# Fitting a minibinder to TnpV, one side chain at a time

Let's start with a phenylalanine. It sits on a helix near the C-terminal end of our target, the TnpV protein from Actinomycetes, and in the starting model, side chains from two helices of a 70-residue minibinder gathered around it. Every structure and binding outcome here was computed, and none was measured.

Here is the target: MSINRYGLEARAYWKRWLPQRYAALPDPAAFFTALGEQVEQQAGDLWDQLVIKDTPPAEETHEQRVGRLGLLKAQAEHEVLAELVRLEPEPGMGVDDEDGLESDEQFEARMQRVAARTEWLAATADALIDGTTALDDLDDAELRHLLDYMTPSFLALLGTSVDDLRARGRHL

And here is the starting binder: MPREPITFFELLILLIRAAKGKITEPDAKFLREHYTESDVLLLQFFKDGAGGSPAIKEAAKKILEIIDSQ

In silico complex, binder last:
């Protein structure tokens, strides 16, 4: 089964805005093929629901009907893509990452660096939860990464808070 | 969509903790309150996909069961 246009769009979005999720995938081609099919199915189901609920004007022309059905399809696609594909960008996605001409080799090198940093941060967070690493042993860059990647509720699992991390760091 | 969605990084940490058998009740409560549908799809891919180790597959299954327990 080949990847559909939704899967291609999802892959492009995840490469750009969700590089840590992308880097963790064991088989990106299979994942985005399946995700694209899921988007297609859910968008089609939502479109059918929107069409059933739609009350067309009494004197709608054929051209107006086709246009309106297309609008409802675009709305269904937008809603499903927002839920399944266009997730909130990962922290650290700044304007210096806006080079749209990155080669495949450059992208893969960047993903390897992101994956290595992610693995290091994950090991550090696990050690903080277990108490085998102390917050006082973290430098400002490490403290910044906790602030960038973690929600306030998860920081509580680590035994800290946004305010505590900011008080520990010099430039947070 | 939860008010404060779990981040991918947080999900990965909890997946690792599940694989090590270290999930606590606070961990489980966090999962139930913060998961998203995108995370469910990712966990299902890890559970059912061809590329995962047995430990990661079992961890993904355990987290999905925790999410479904409410």
């Amino acid at each position: 089964m080949s990847i559909n246009r939704y899967g291609l769009e999802a892959r492009a979005y995840w490469k750009r805005w969700l590089p840590q999720r992308y880097a963790a995938l064991p088989d990106p081609a299979a994942f985005f093929t399946a995700l694209g099919e899921q988007v297609e199915q859910q968008a089609g189901d939502l479109w059918d629901q929107l069409v059933i609920k739609d009350t067309p004007p009494a004197e709608e022309t054929h051209e107006q009907r086709v246009g309106r059905l297309g609008l409802l399809k675009a709305q269904a696609e937008h809603e499903v893509l927002a839920e399944l594909v266009r997730l909130e960008p990962e922290p650290g996605m700044g304007v210096d990452d806006e080079d749209g001409l990155e080669s495949d080799e450059q992208f893969e090198a960047r993903m390897q660096r992101v994956a290595a940093r992610t693995e290091w941060l994950a090991a550090t967070a696990d050690a903080l939860i277990d108490g085998t690493t102390a917050l006082d042993d973290l430098d400002d860059a490490e403290l910044r990464h906790l602030l960038d990647y973690m929600t306030p509720s998860f920081l509580a699992l680590l035994g800290t808070s946004v305010d505590d991390l900011r008080a520990r760091g010099r430039h947070l | 969509m939860p008010r404060e969605p779990i981040t991918f990084f947080e999900l990965l940490i909890l997946l690792i903790r599940a694989a090590k058998g270290k999930i606590t009740e606070p961990d489980a409560k966090f999962l139930r309150e913060h998961y998203t549908e995108s995370d469910v799809l990712l966990l299902q891919f890890f559970k059912d996909g061809a590329g995962g180790s047995p430990a990661i597959k079992e961890a993904a299954k355990k987290i999905l069961e925790i999410i479904d327990s409410q």

That phenylalanine is the target's F154, and the binder's E10, I13, L14 and F30 all touched it. Nearby, the binder's R17, K20 and K22 faced the target's acidic D126 and D130. Each round altered the best binder so far, which I'll call the template.

## 1. E10->K

The binder's E10, on helix 1, lay against the target's M150, T151 and F154 and hydrogen-bonded to both the backbone and side chain of T151.

Under E10->K, predicted affinity fell sharply, and the template stayed. The variant could not be placed with confidence, so we have no new contacts to read. Lysine cannot accept hydrogen bonds as a carboxylate does, which probably mattered.

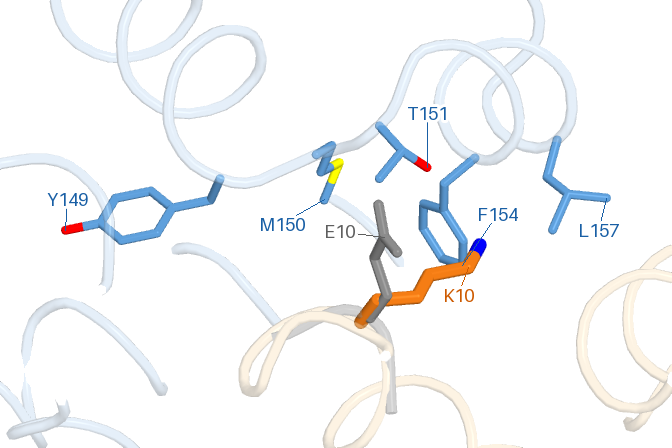
E10->K laid onto the earlier pose near the target's M150, T151 and F154, with the old side chain gray, the new one orange and target residues blue. The close-ups each come from a single predicted structure, whose polar contacts are dashed; the discussion ignores those that don't recur across predictions.

## 2. F9->A and P26->A

The binder's F9, on helix 1, rested on the target's T118, L121, Y149 and M150. Its P26, on helix 2, only grazed the target's L157.

The double-alanine form was predicted to grip just as tightly, and was not kept. A9 retained only Y149, and A26 still grazed L157. Apparently this binder could spare the ring.

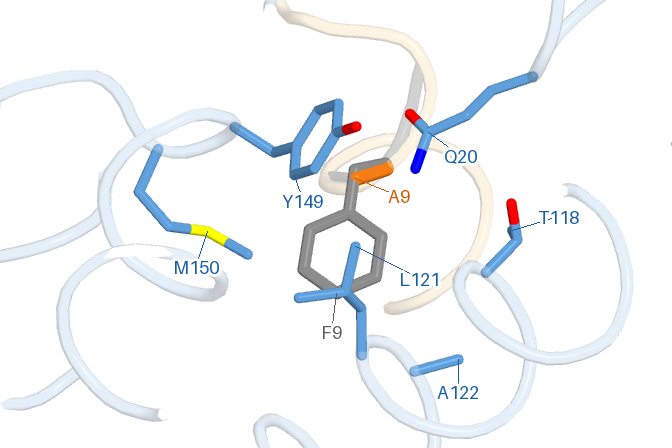
F9->A beside the target's T118, L121, Y149 and M150.

## 3. E4->Q and L14->T

The binder's E4, in the opening loop, touched the target's T151 and hydrogen-bonded to S153. Its L14, on helix 1, leaned on the target's F154.

With both in place, the binder appeared to underperform the template in the prediction, so neither stayed. Q4 kept the S153 bonds and touched P152, while T14 hardly reached F154. Thinner hydrophobic cover is a plausible cause, though the lost charge could also matter.

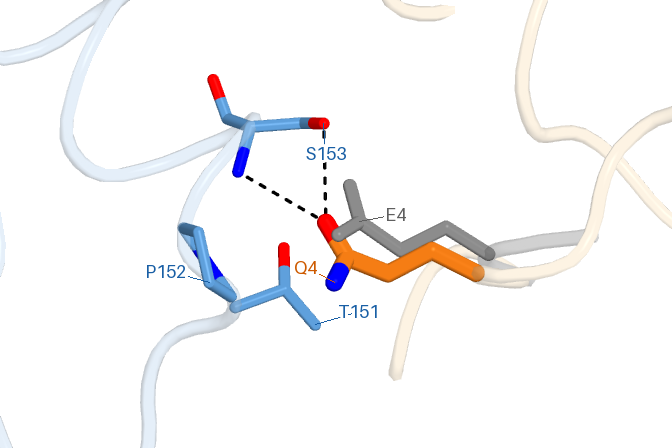
E4->Q near the target's T151, P152 and S153, with the old binder laid onto the new pose.

## 4. F45->Y

The binder's F45, on helix 3, had no consistent contact with the target.

Under F45->Y, computed affinity held steady, and the template stood. The tyrosine reached the target's W47 and hydrogen-bonded to D48, but new contacts alone brought no evident benefit.

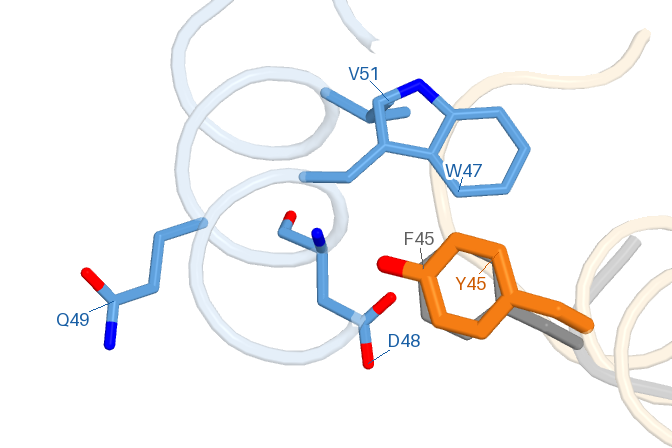
F45->Y near the target's W47 and D48, with the old binder laid onto the new pose.

## 5. F9->L and R17->E

The binder's F9 sat in the target's patch around L121 and Y149. Its R17, on helix 1, formed salt bridges with the target's D126 and D130 and touched I129.

This form was predicted to grip far less tightly, and was dropped. The binder shifted, L9 touched only L121, and E17 put a negative charge beside D126. Since position 9 had tolerated alanine, I suspect the charge reversal, though it was not tested alone.

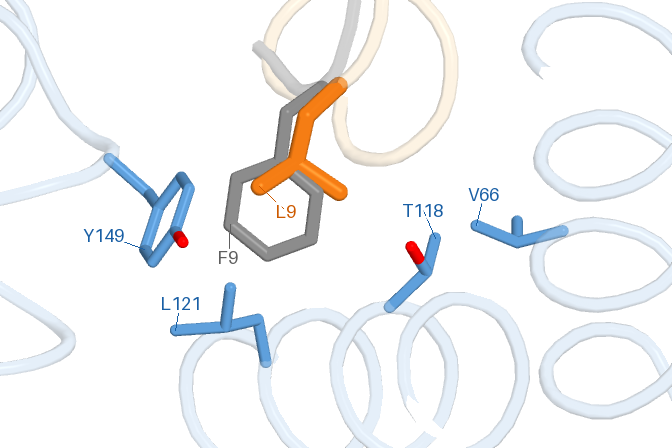
F9->L near the target's T118, L121 and Y149, with the old binder laid onto the new pose.

## 6. I13->Y

The binder's I13, midway along helix 1, nestled against the target's A122, A125 and F154.

With I13->Y in place, the modelled binder matched the template without replacing it. Tyrosine kept those partners, added I129 and hydrogen-bonded to D126. Meanwhile the binder's R17 lost the target's I129 and D130, and its F9 lost Y149, so gains and losses may have cancelled.

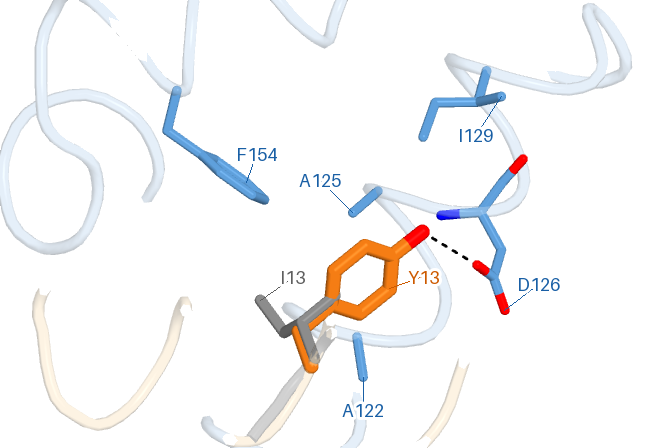
I13->Y among the target's A122, A125, D126, I129 and F154, with the old binder laid onto the new pose.

## 7. I13->E

Now take the same binder isoleucine, in its nonpolar seat on the target's A122, A125 and F154.

Under I13->E, predicted affinity plunged, and the change was discarded. No reliable arrangement emerged. This seat accepted isoleucine and tyrosine, so the likely trouble was burying a charge, especially near the target's acidic D126.

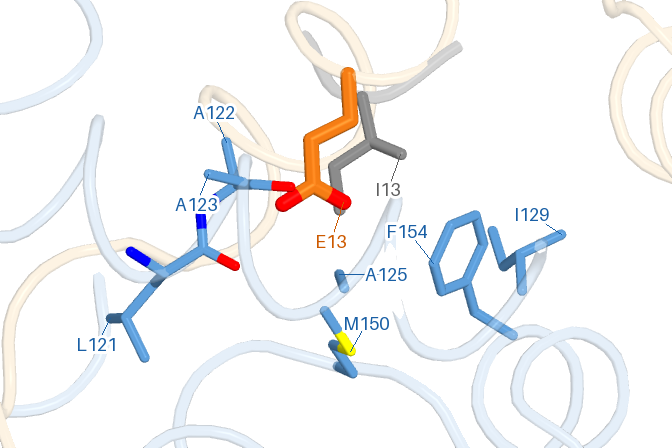
I13->E laid onto the earlier pose near the target's A122, A125 and F154.

## 8. F9->A and E10->D

The binder's F9 covered the target's L121, Y149 and M150, while its neighbor E10 hydrogen-bonded to T151.

This form was expected to grip far more weakly, and the template stayed. The complex was too uncertain to interpret. Alanine had been tolerated before, so perhaps trimming both neighbors together left too little to seat the helix.

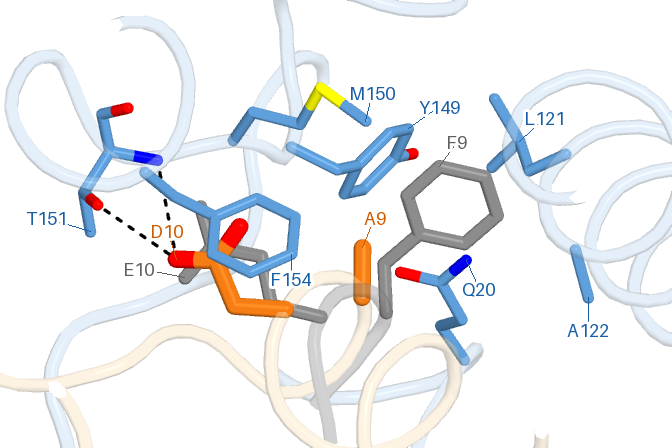
F9->A and E10->D near the target's L121, Y149, M150, T151 and F154.

## 9. I16->R and G51->K

The binder's I16, on helix 1, just brushed the target's A122. Its G51, in a loop after helix 3, had no lasting contact.

With both in place, the binder was predicted to outbind the template, and took over that role. R16 formed a salt bridge with the target's E119 and lay along A122, while K51 touched the target's D27. The binder's E37 gained a hydrogen bond to the target's Q42, though its K22 lost the bridge to D126. Both new cations met acidic residues, which may explain the gain, but we cannot divide the credit.

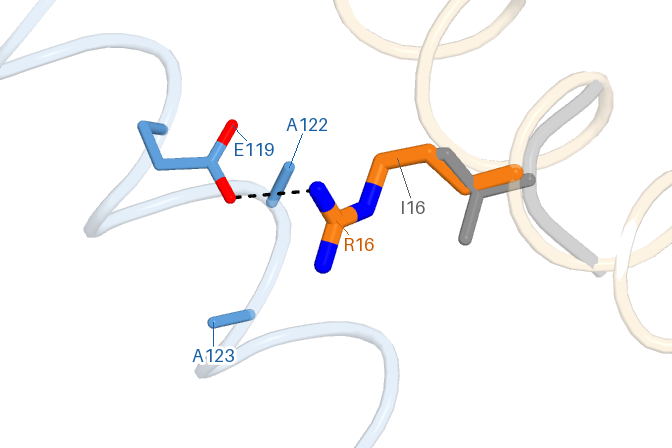
I16->R beside the target's E119, A122 and A123.

## 10. R17->Q and L41->G

The binder's R17 bridged the target's D126 and D130. Its L41, on helix 3, now rested against the target's Q38 and L84.

Under this pair, computed affinity dropped steeply, and neither was kept. Q17 hydrogen-bonded to D126 but could form no salt bridges, and G41 lost hold of the target. Glycine also tends to loosen helices, so either change could be responsible.

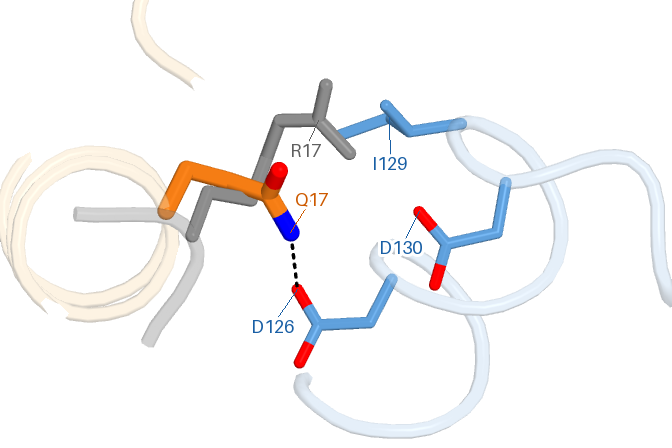
R17->Q facing the target's D126, I129 and D130.

## 11. F45->Y

In the current template, the binder's F45 lay against the target's P26, A30 and F31.

The tyrosine form was predicted to grip more tightly, and became the template. Y45 touched L25, P26 and F31 and hydrogen-bonded to the backbone of the target's D27. Why did round 4 differ? Probably because the ring now started out seated beside a loop that could use its hydroxyl.

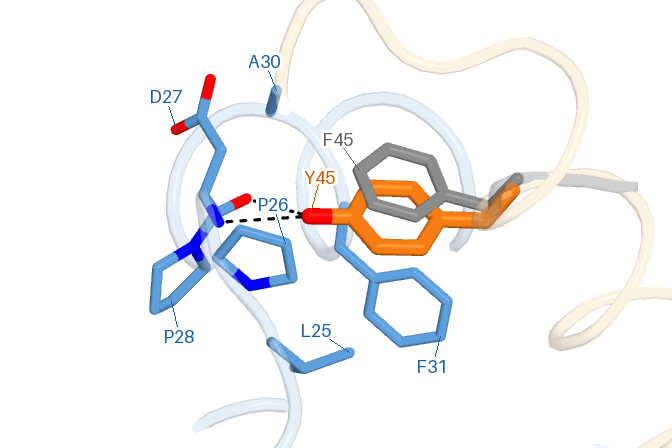
F45->Y beside the target's L25, P26, D27 and F31.

## 12. D27->Q and F46->Y

The binder's D27, on helix 2, skimmed the target's L157. Its F46, on helix 3, skimmed the target's A24 and P26.

With both in place, the modelled binder outbound the template, and both were carried forward. Y46 hydrogen-bonded to the backbone of A24, while Q27 lightly touched I129 and L157. The binder's K20 also gained a bridge to the target's D130. The new hydroxyl may have helped, as may removing a negative charge near an acidic surface.

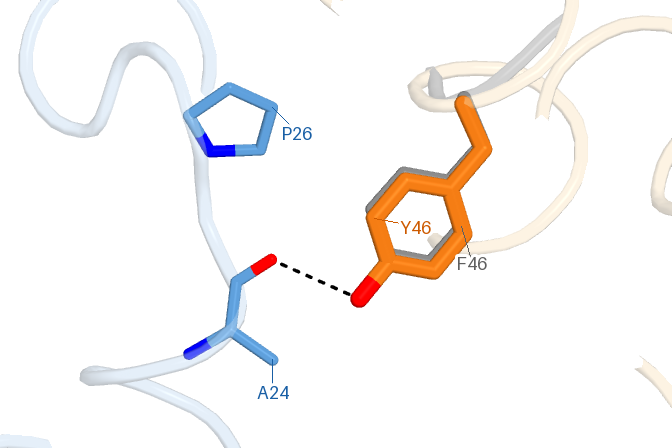
F46->Y next to the target's A24 and P26.

## 13. E10->D and I56->L

The binder's E10 still held the target's T151 and touched M150 and F154. Its I56, on helix 4, made no regular contact.

Under these changes, predicted affinity was about level, so the template remained. D10 preserved the glutamate's contacts, hydrogen bonds included, and L56 grazed the target's P26. So a shorter carboxylate could serve here. Unlike in round 8, F9 was present, but the template had changed elsewhere too.

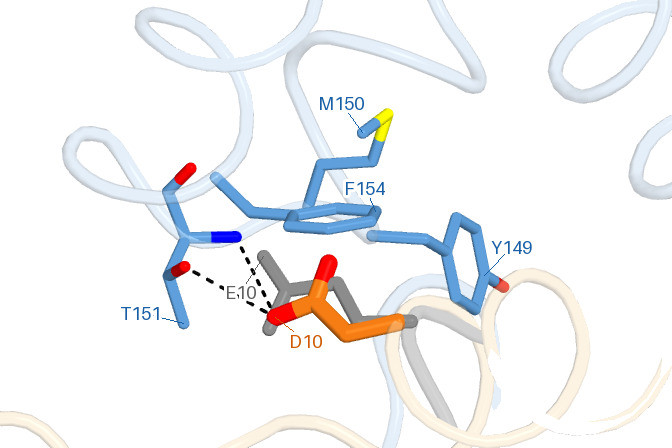
E10->D beside the target's M150, T151 and F154.

## 14. T7->L and S38->V

The binder's T7, just before helix 1, touched the target's Y149 and hydrogen-bonded to its backbone. Its S38, on helix 3, sat against the target's L87.

This form was predicted to grip much less tightly, and was set aside. The binder moved, L7 lost the hydrogen bond, V38 lost L87, and the binder's F9 left the target's H145 and Y149. The missing threonine hydroxyl or the branched valine could each have unseated it.

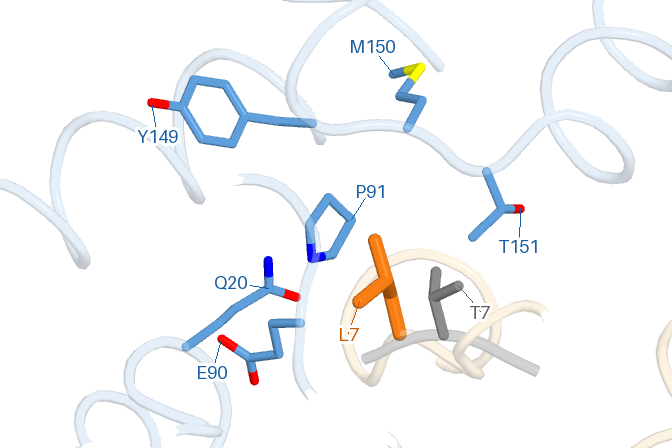
T7->L near the target's Y149, M150 and T151.

## 15. F9->A and S38->A

The binder's F9 now spread over the target's L121, A122, H145, L146, Y149 and M150, and its S38 touched L87.

With both alanines in place, the binder matched the template in the prediction, and neither was adopted. A9 made only glancing contacts, while A38 met L84 and L87. The binder's F8 and I13 picked up the target's T118 and M150 respectively, perhaps compensating. Position 38 seemed not to need its hydroxyl.

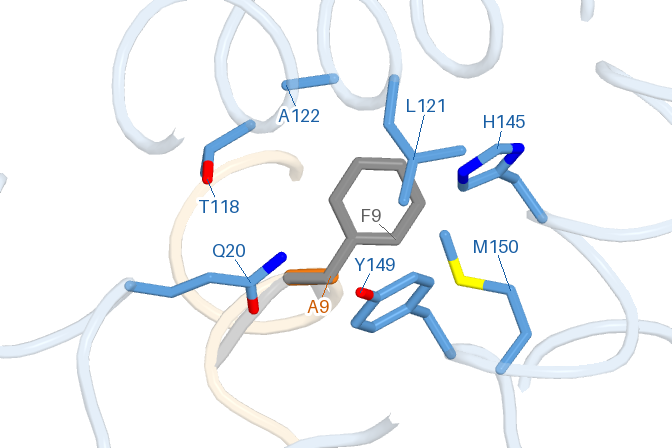
F9->A near the target's L121, H145, Y149 and M150.

## What TnpV wants from a binder

The best design came from round 12 and carried I16->R, D27->Q, F45->Y, F46->Y and G51->K. It was predicted to bind far better than the start, with a confidently modelled interface.

Here is its sequence: MPREPITFFELLILLRRAAKGKITEPQAKFLREHYTESDVLLLQYYKDGAKGSPAIKEAAKKILEIIDSQ

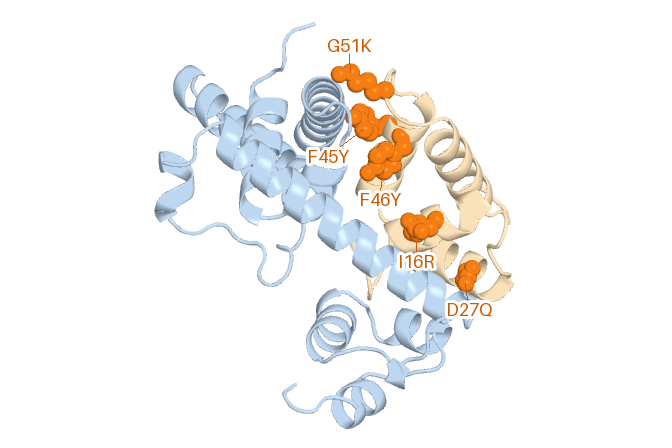
The final complex, with the target pale blue, the binder pale orange and side chains that differ from the start as orange spheres.

On the binder's helix 1, the predictions favor a carboxylate at 10 for the target's T151, and uncharged, largely hydrophobic side chains at 13 and 14 against F154. They favor arginines at 16 and 17, backed by lysines at 20 and 22, facing the target's E119, D126 and D130. The binder's F9 touched a broad patch, yet could shrink to alanine while E10 remained.

On helix 3, they favor tyrosines at 45 and 46, offering hydroxyls to the target's backbone at D27 and A24, with K51 nearby. Threonine at 7, a small residue at 38 and leucine at 41 look worth keeping, although that evidence, like the evidence for 14, 16, 17, 46 and 51, came from paired changes.

They argue against lysine at 10, a negative charge at 13 or 17, and shortening positions 9 and 10 together.